# Side-chain changes in a minibinder against a DUF2383 protein

The target is a DUF2383 domain-containing protein from Alteromonadaceae. Its site is a mostly helical surface of aliphatic and aromatic side chains, bordered by polar and charged ones.

Target sequence: MSNPNHVEKVSSIIKVLNGGIEFYSDATEKVESQSIKTVFQQMINDKQAAITTLQPFAVAEKGEHEDDSAVAVDIRNMYTKVISSLTSNSDHTFVSQLEEVEDKILAELRDALKEDQPAACTMALNKVLTDMKRNHDQMRALQKSTA

Starting minibinder, 73 residues: SDEERERDRRNLEAFLRALFGFIFGFDFLDKEEKQEAFARLQAAFDRLSPSDRNEPVLEAMARFREIMEELAR

Co-folded model of the target and the binder:
């Protein structure tokens, strides 16, 4: 019935946000356009702010901050090697891949909002959802404009 | 030909999207979803041009097959 202090799926969202930051960082080094690099840095900064907003609830959920990524280091290194070996890829390709990050983040936030959470957690999730919807829309527009 | 280059570019983009989708968020997919994502990745890999099936790509696909085989046990 009542679930005071039960927090669910916030740790998972932070892992996805951390994974997103890692992929944006890698892509920033590979894209040629300076304006795209600037957009990617904005995405990184906004995800760091979202993590800061959510960490207190990860502590409530699992007893500690969530510092892990959804992507294991060895898998990300293999991905990095693949991208480096195909570095003739267009900026559009990197933008298109990272737009999928935004889709995944929104999905995870919506899943967490389906749970019966404390009101403060629901408020934090909705704030992050609003910010990530803005990021998603920016990346979708960038995907279309680089096509 | 220009048509072949454009097809190879589209196939590469599809592979990179499938690869990213498989890697990113892997921990949140259940076993059946992981198998479906890997099947899509394998299909996209199969459509790659020979030059895009380079050593890093082959190494990554081999590692992912090992992961999926362990998952199936």
């Amino acid at each position: 019935m009542s679930n005071p202090n039960h927090v669910e799926k916030v740790s998972s969202i932070i892992k996805v946000l951390n994974g997103g930051i890692e992929f944006y960082s890698d892509a920033t080094e590979k894209v040629e356009s300076q304006s795209i690099k600037t957009v990617f840095q904005q995405m990184i900064n906004d995800k760091q702010a979202a993590i800061t907003t959510l960490q207190p609830f990860a502590v409530a959920e699992k007893g500690e901050h969530e510092d892990d990524s959804a992507v294991a280091v060895d898998i990300r290194n293999m991905y990095t090697k693949v991208i480096s070996s195909l570095t003739s890829n267009s900026d559009h390709t990197f933008v298109s891949q990272l737009e999928e990050v935004e889709d995944k983040i929104l999905a995870e936030l919506r899943d967490a909002l389906k749970e019966d959470q404390p009101a403060a957690c629901t408020m934090a999730l909705n704030k992050v959802l609003t910010d990530m919807k803005r990021n998603h829309d920016q990346m979708r527009a960038l995907q279309k404009s680089t096509a | 030909s220009d048509e072949e280059r454009e097809r190879d570019r589209r196939n590469l983009e599809a592979f990179l999207r499938a690869l990213f989708g498989f890697i990113f968020g892997f921990d949140f997919l259940d076993k059946e979803e992981k198998q479906e994502a890997f099947a899509r990745l394998q299909a996209a890999f199969d459509r790659l041009s020979p030059s895009d099936r380079n050593e890093p790509v082959l190494e990554a696909m081999a590692r992912f097959r090992e992961i999926m085989e362990e998952l199936a046990r």

All structures and binding outcomes here are computed from a model of the interface, not measured. Each variant is compared with the parent, the best design up to that point.

## Helices 1 and 3

The first change is F64I in binder helix 3, where the phenylalanine rests against target I75 and M78. Predicted affinity is essentially unchanged, and the parent stays. The isoleucine has no steady target contact, and binder F20 loses target E100, so these contacts seem dispensable here.

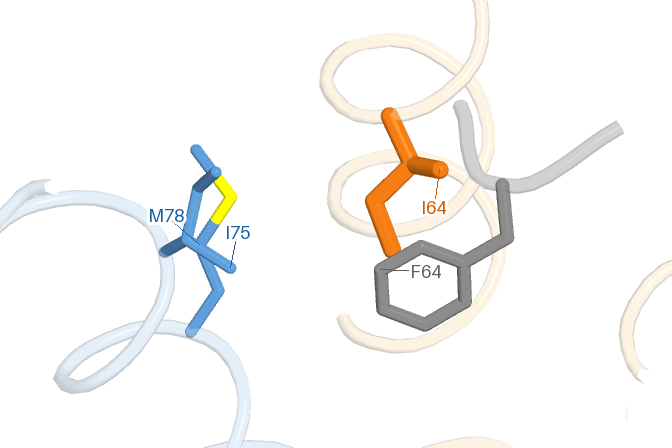
F64I beside target I75 and M78, with the old side chain in gray, the new one in orange and target residues in blue. In every panel, a dashed line is a polar contact in that particular model; the text counts only contacts that most of the models share.

E13S replaces a helix 1 glutamate that has no lasting contact with the target. The calculation is indifferent, and the change is not kept. Serine finds no partner either, suggesting that this position contributes little to the interface.

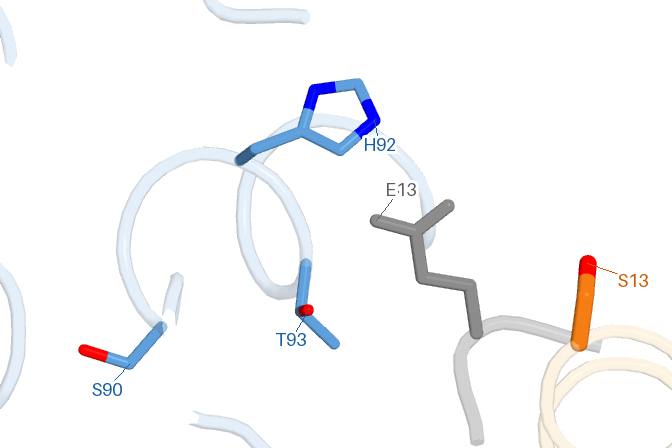
E13S shown with target S90, H92 and T93.

Further along helix 1, L19P changes a leucine that sits against target Y79 and V82. The predicted loss is large. The model cannot place this variant reliably, so there are no new contacts to read. Proline lacks the amide hydrogen needed for helical hydrogen bonding, and probably distorts the helix as well as removing the leucine's packing.

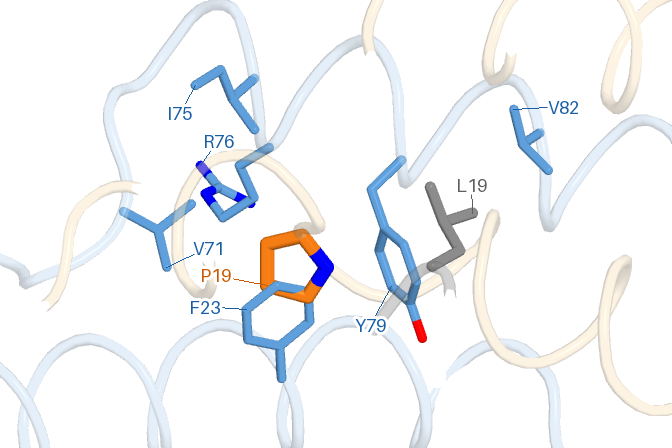
L19P laid onto the parent's pose, with target F23, V71, I75, R76, Y79 and V82.

## The binder loop and helix 3

Binder N54, in the loop before helix 3, hydrogen-bonds to target S85. With N54F, the modelled interface deteriorates sharply, and no dependable binding arrangement emerges. A phenyl ring cannot replace the amide's hydrogen bond, which may help locate the loop.

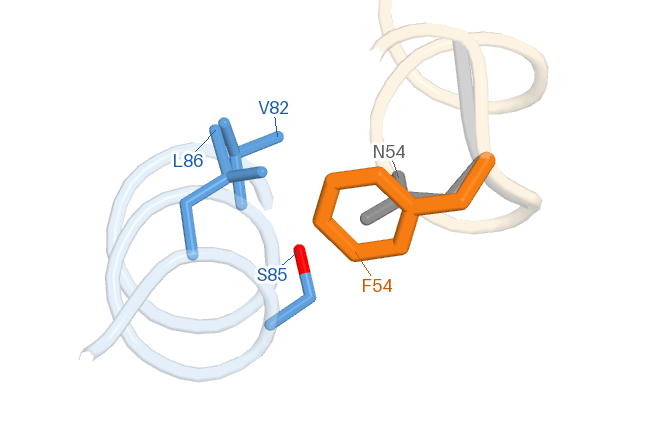
N54F superimposed on the parent's pose, near target V82, S85 and L86.

N54Y puts a ring bearing a hydroxyl in place of the same partner of target S85. It is strongly disfavored, and the binder's placement is uncertain. Tyrosine can form hydrogen bonds, but its hydroxyl probably lies too far from the backbone to stand in for the short amide.

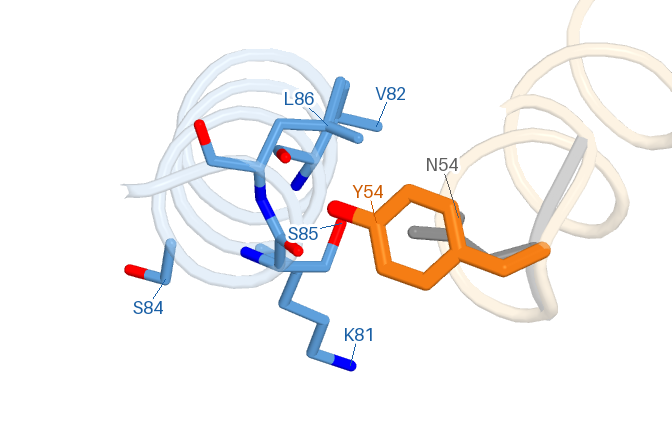
N54Y laid onto the parent's pose, with target K81, V82, S84, S85 and L86.

In helix 3, R63I exchanges an arginine lying against target M78 for a branched hydrocarbon. Predicted affinity decreases steeply. Without a trustworthy model of the complex the cause is unclear, though isoleucine may lack the reach or charge suited to a position near target D74.

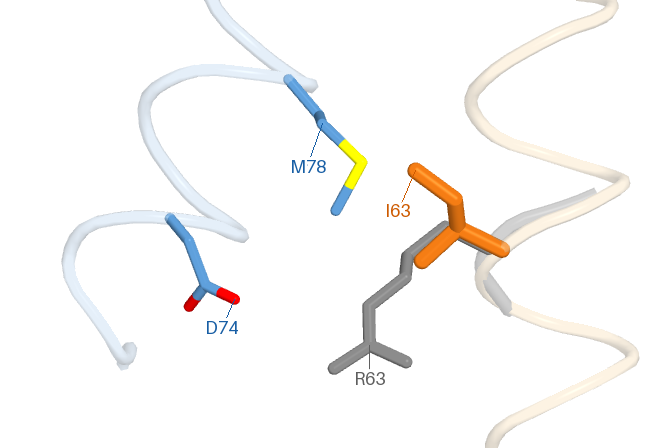
R63I on the parent's pose, beside target D74 and M78.

N54L replaces the loop asparagine that bonds to target S85 with a nonpolar residue of similar shape. The result is a large predicted loss, with no well-defined complex. Because leucine is much closer to asparagine in size than the aromatics are, lost polarity is a likelier common cause than bulk alone.

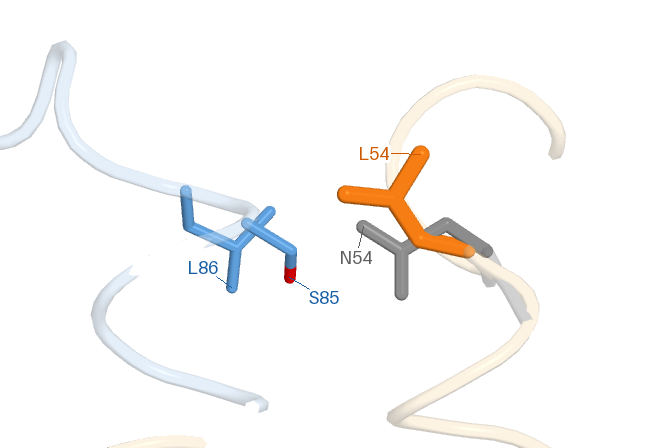
N54L overlaid on the parent's pose, with target S85 and L86.

V57P alters a valine early in helix 3 that touches target V82 and L86. The calculation disfavors it heavily and leaves the binder's position unresolved. Proline may disrupt this packing and strain the backbone directly after binder P56. The starting design remains the parent.

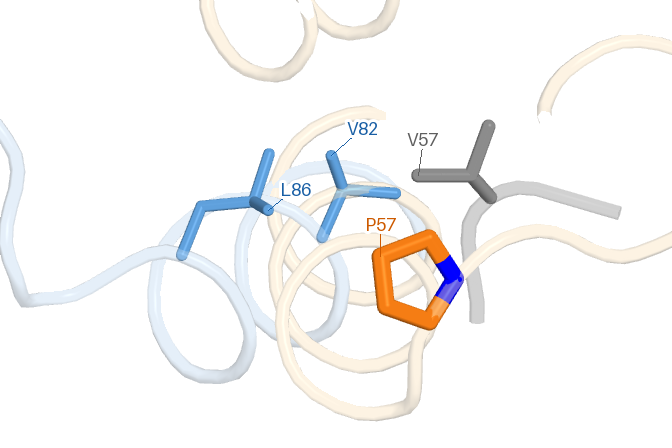
V57P placed on the parent's pose, next to target V82 and L86.

## The interface rim

F28I changes a helix 1 phenylalanine that contacts target S12, V16, A70 and K104. The modelled interface improves, and this variant becomes the parent. The isoleucine meets target S12 and E108. Binder L16 gains target L86 and binder D27 gains target A70, while binder R17 loses its salt bridge to target E100. The smaller side chain may let the helix settle better along its length.

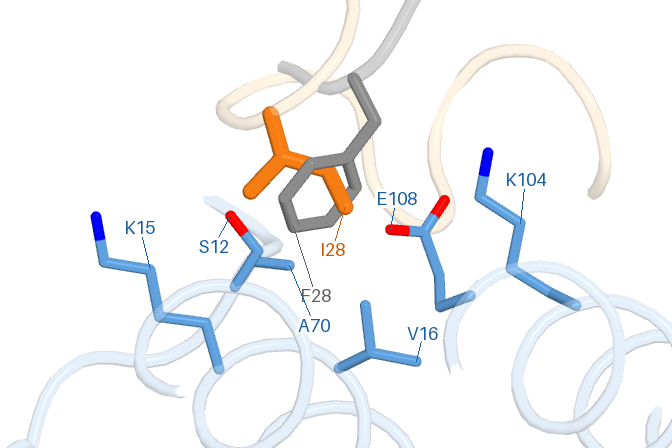
F28I among target S12, K15, V16, A70, K104 and E108.

In this parent, binder R17 only grazes target E100, and R17N shortens it and removes its charge. Predicted affinity decreases. The asparagine lightly brushes target Q97 and E100. Despite new contacts elsewhere, including binder F26 and I67 with target V71, binder D27 loses its packing and backbone hydrogen bond with target A70, and binder I28 loses target E108. Arginine may offer useful charge attraction even without a salt bridge.

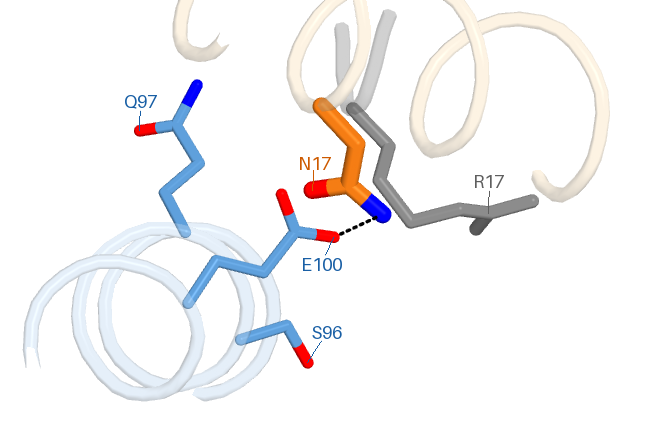
R17N with target S96, Q97 and E100.

N54H introduces a polar ring where the binder loop hydrogen-bonds to target S85. This brings a predicted loss. Histidine only skims target S85 and L86, without the bond, and binder P56 loses target V82. Taken with the other replacements here, this suggests that asparagine's geometry matters along with its polarity.

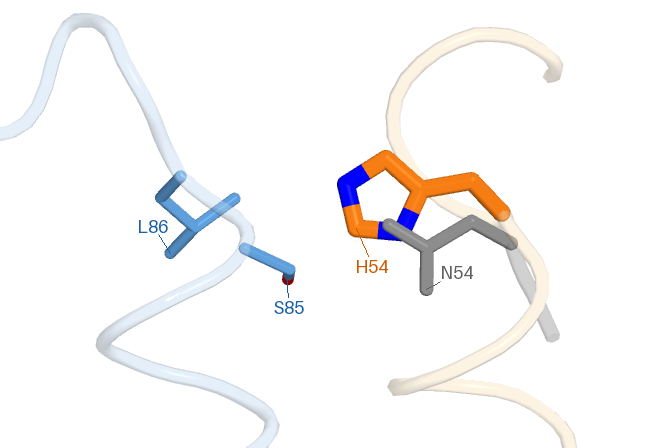
N54H next to target S85 and L86.

## The contact face of helix 1

F24Y adds a hydroxyl to a binder ring enclosed by target V16, G19, G20, F23, V71, V101 and K104. Predicted affinity holds about level, so the parent keeps F24. Tyrosine retains those neighbors and hydrogen-bonds to the backbone of target V16, but the backbone bond from binder D27 to target A70 disappears. Target L86 also trades binder L16 for binder D52 and V57. The gains and losses may cancel.

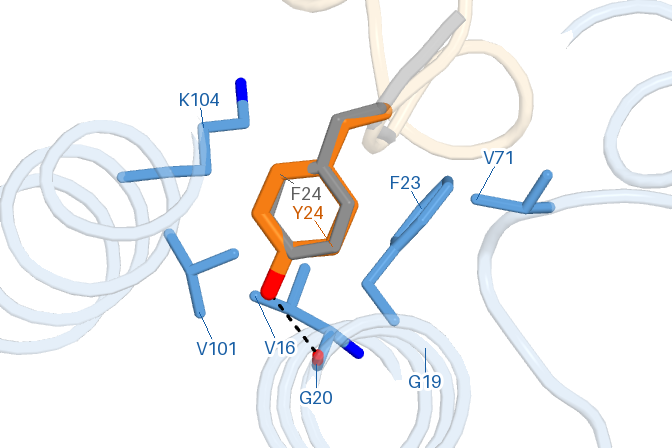
F24Y amid target V16, G19, G20, F23, V71, V101 and K104.

Binder L16 leans on target L86, and L16T makes it smaller and more polar. The modelled interface deteriorates. Threonine touches target I83 instead, while binder D27 leaves target A70 and approaches the like-charged target D68. That repulsion and threonine's weaker preference for helices could both contribute.

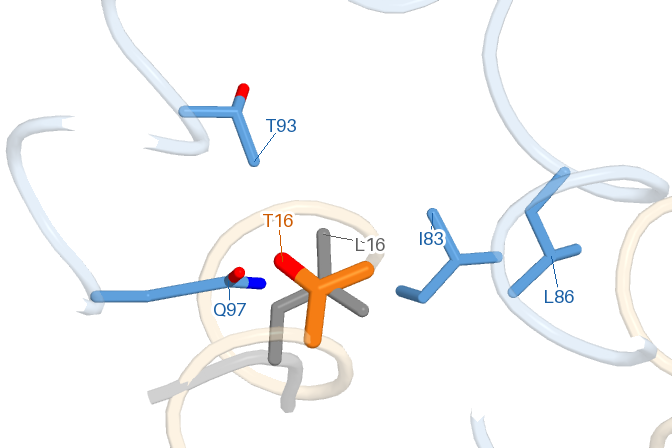
L16T shown with target I83, L86, T93 and Q97.

G25V adds a side chain where the binder has only glancing contact with target A70 and V71. There is no clear predicted gain or loss, and glycine stays. Valine reaches target V16 and K104, and binder E13 picks up target H92 and S96, hydrogen-bonding to the latter. The contacts do not explain why these additions bring no benefit.

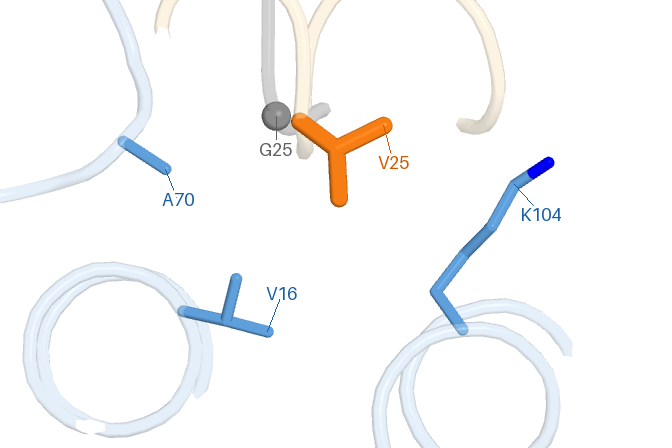
G25V near target V16, A70 and K104.

L12W enlarges a binder leucine that rests on target L86. The calculation disfavors it. Tryptophan still meets that residue, but binder L16 no longer does. Binder I23 also loses target F23, and binder D27 its backbone bond to target A70. Although target V71 gains partners, the bulky ring probably shifts the helix into a poorer fit.

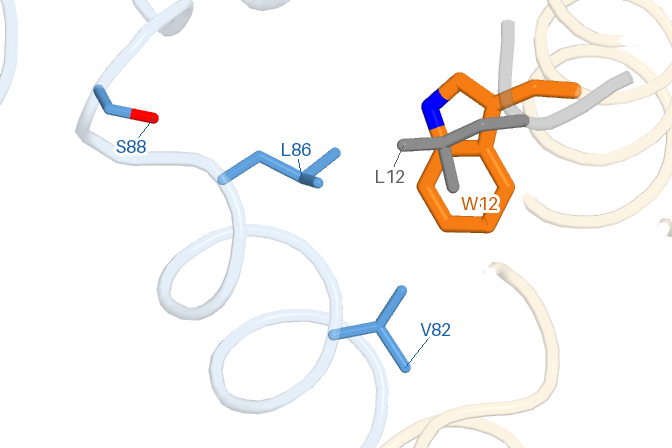
L12W beside target V82, L86 and S88.

I28Y restores an aromatic ring where the binder's isoleucine touches target S12 and E108. A predicted loss follows, and I28 is retained. Tyrosine contacts target V16 and K104, as phenylalanine does in the starting design, while binder D27 loses target A70 and binder F24 loses target G20. Both rings appear to keep the neighboring backbone from its preferred seat.

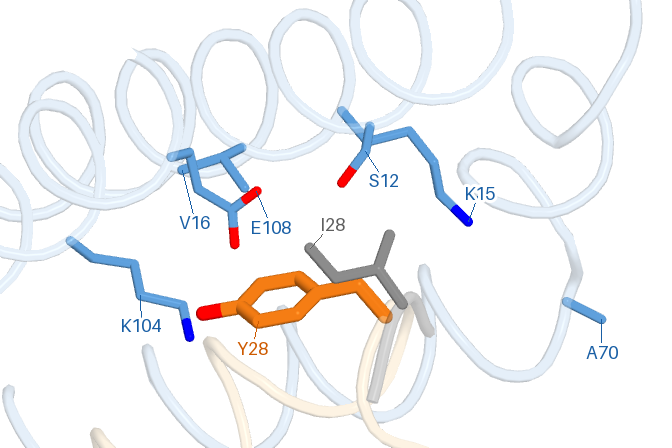
I28Y with target S12, K15, V16, A70, K104 and E108.

## Along the target helix bearing Y79

I23A trims a helix 1 isoleucine that lies against target F23, I75 and Y79. Predicted affinity increases, and the change joins F28I in the parent. Alanine keeps target F23 and Y79. Binder F26 gains target V71, and binder F15 and D52 replace binder L16 against target L86. A small, helix-favoring residue may let the surfaces fit better. The backbone bond from binder D27 to target A70 is lost here too, so it is evidently not required.

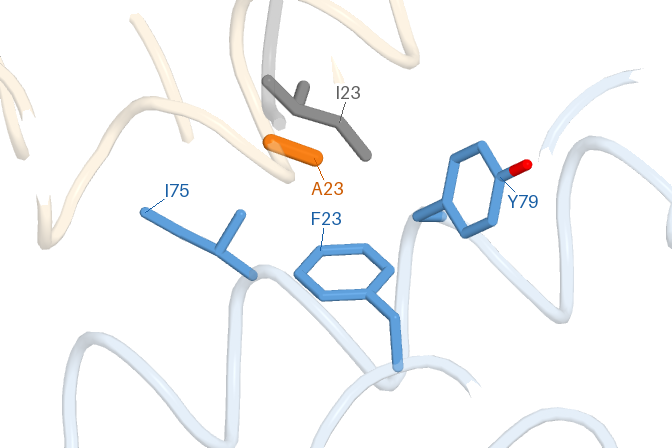
I23A facing target F23, I75 and Y79.

At the start of helix 3, P56I replaces a proline in contact with target K81, V82 and S85. The modelled interface deteriorates. Isoleucine keeps the same neighbors, but binder E59 loses its salt bridge to target K81, binder V57 loses target V82, and binder A23 loses target F23. Proline often suits a helix's first turn, and here it may set the helix's alignment.

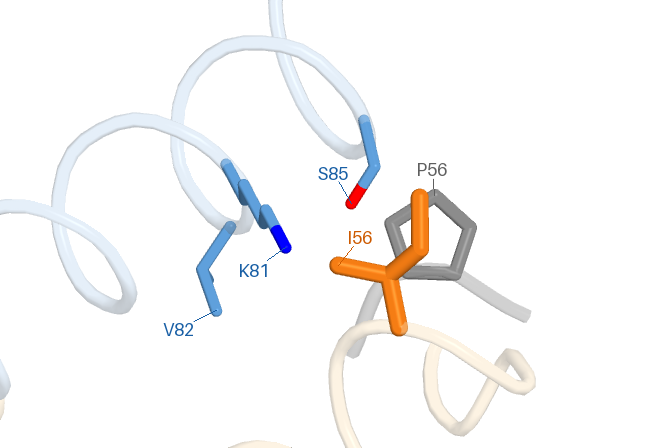
P56I alongside target K81, V82 and S85.

F20S removes a helix 1 ring nestled among target F23, Y79, Q97 and V101. Predicted affinity decreases sharply. Serine retains only target Y79, while binder A23 loses target F23 and binder D52 loses target L86. The small polar side chain probably leaves a largely hydrophobic hollow unfilled.

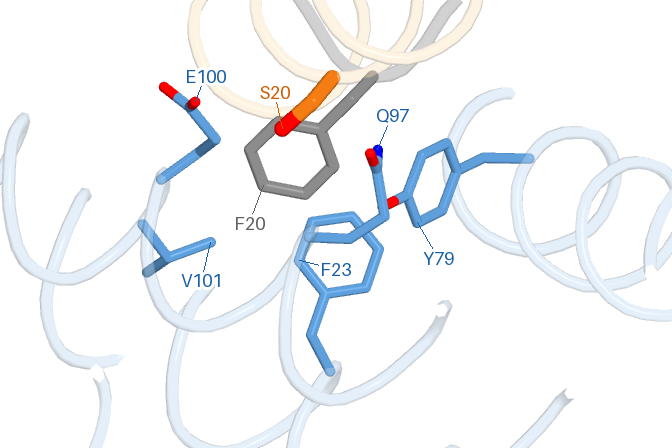
F20S among target F23, Y79, Q97, E100 and V101.

## The whole interface

The best design overall carries F28I and I23A, which together give a large predicted gain over the start.

Final sequence: SDEERERDRRNLEAFLRALFGFAFGFDILDKEEKQEAFARLQAAFDRLSPSDRNEPVLEAMARFREIMEELAR

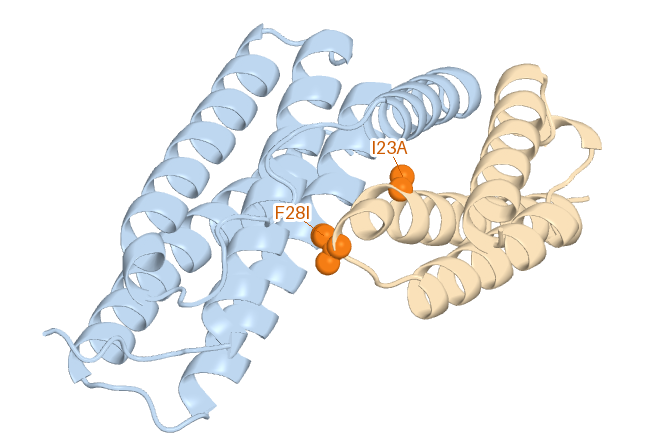
The final complex, with the target in pale blue, the binder in pale orange and the side chains changed by I23A and F28I as orange spheres.

The predictions favor an aromatic center on binder helix 1, with F20 against target F23, Y79, Q97 and V101. Binder position 24 lies against target G19, F23, V101 and K104, and accepts phenylalanine or tyrosine about equally. Around this center, the preferred binder residues are alanine at 23, isoleucine rather than an aromatic at 28, leucines at 12, 16 and 19, and arginine at 17.

In the loop and helix 3, the calculation favors binder N54 for its hydrogen bond to target S85, with binder P56 and V57 against target V82. It also favors keeping binder R63, which in the final model touches target M78 and forms a salt bridge with target D74. Binder positions 13, 25 and 64 each tolerate the replacement tried.

The binder changes to avoid, by these predictions, are above all proline at 19 or 57, serine at 20, isoleucine at 63, and nonpolar or large aromatic residues at 54. None of the changes that enlarge a side chain brings a predicted gain, and the favored pattern is to keep the central rings and give them compact neighbors at 23 and 28.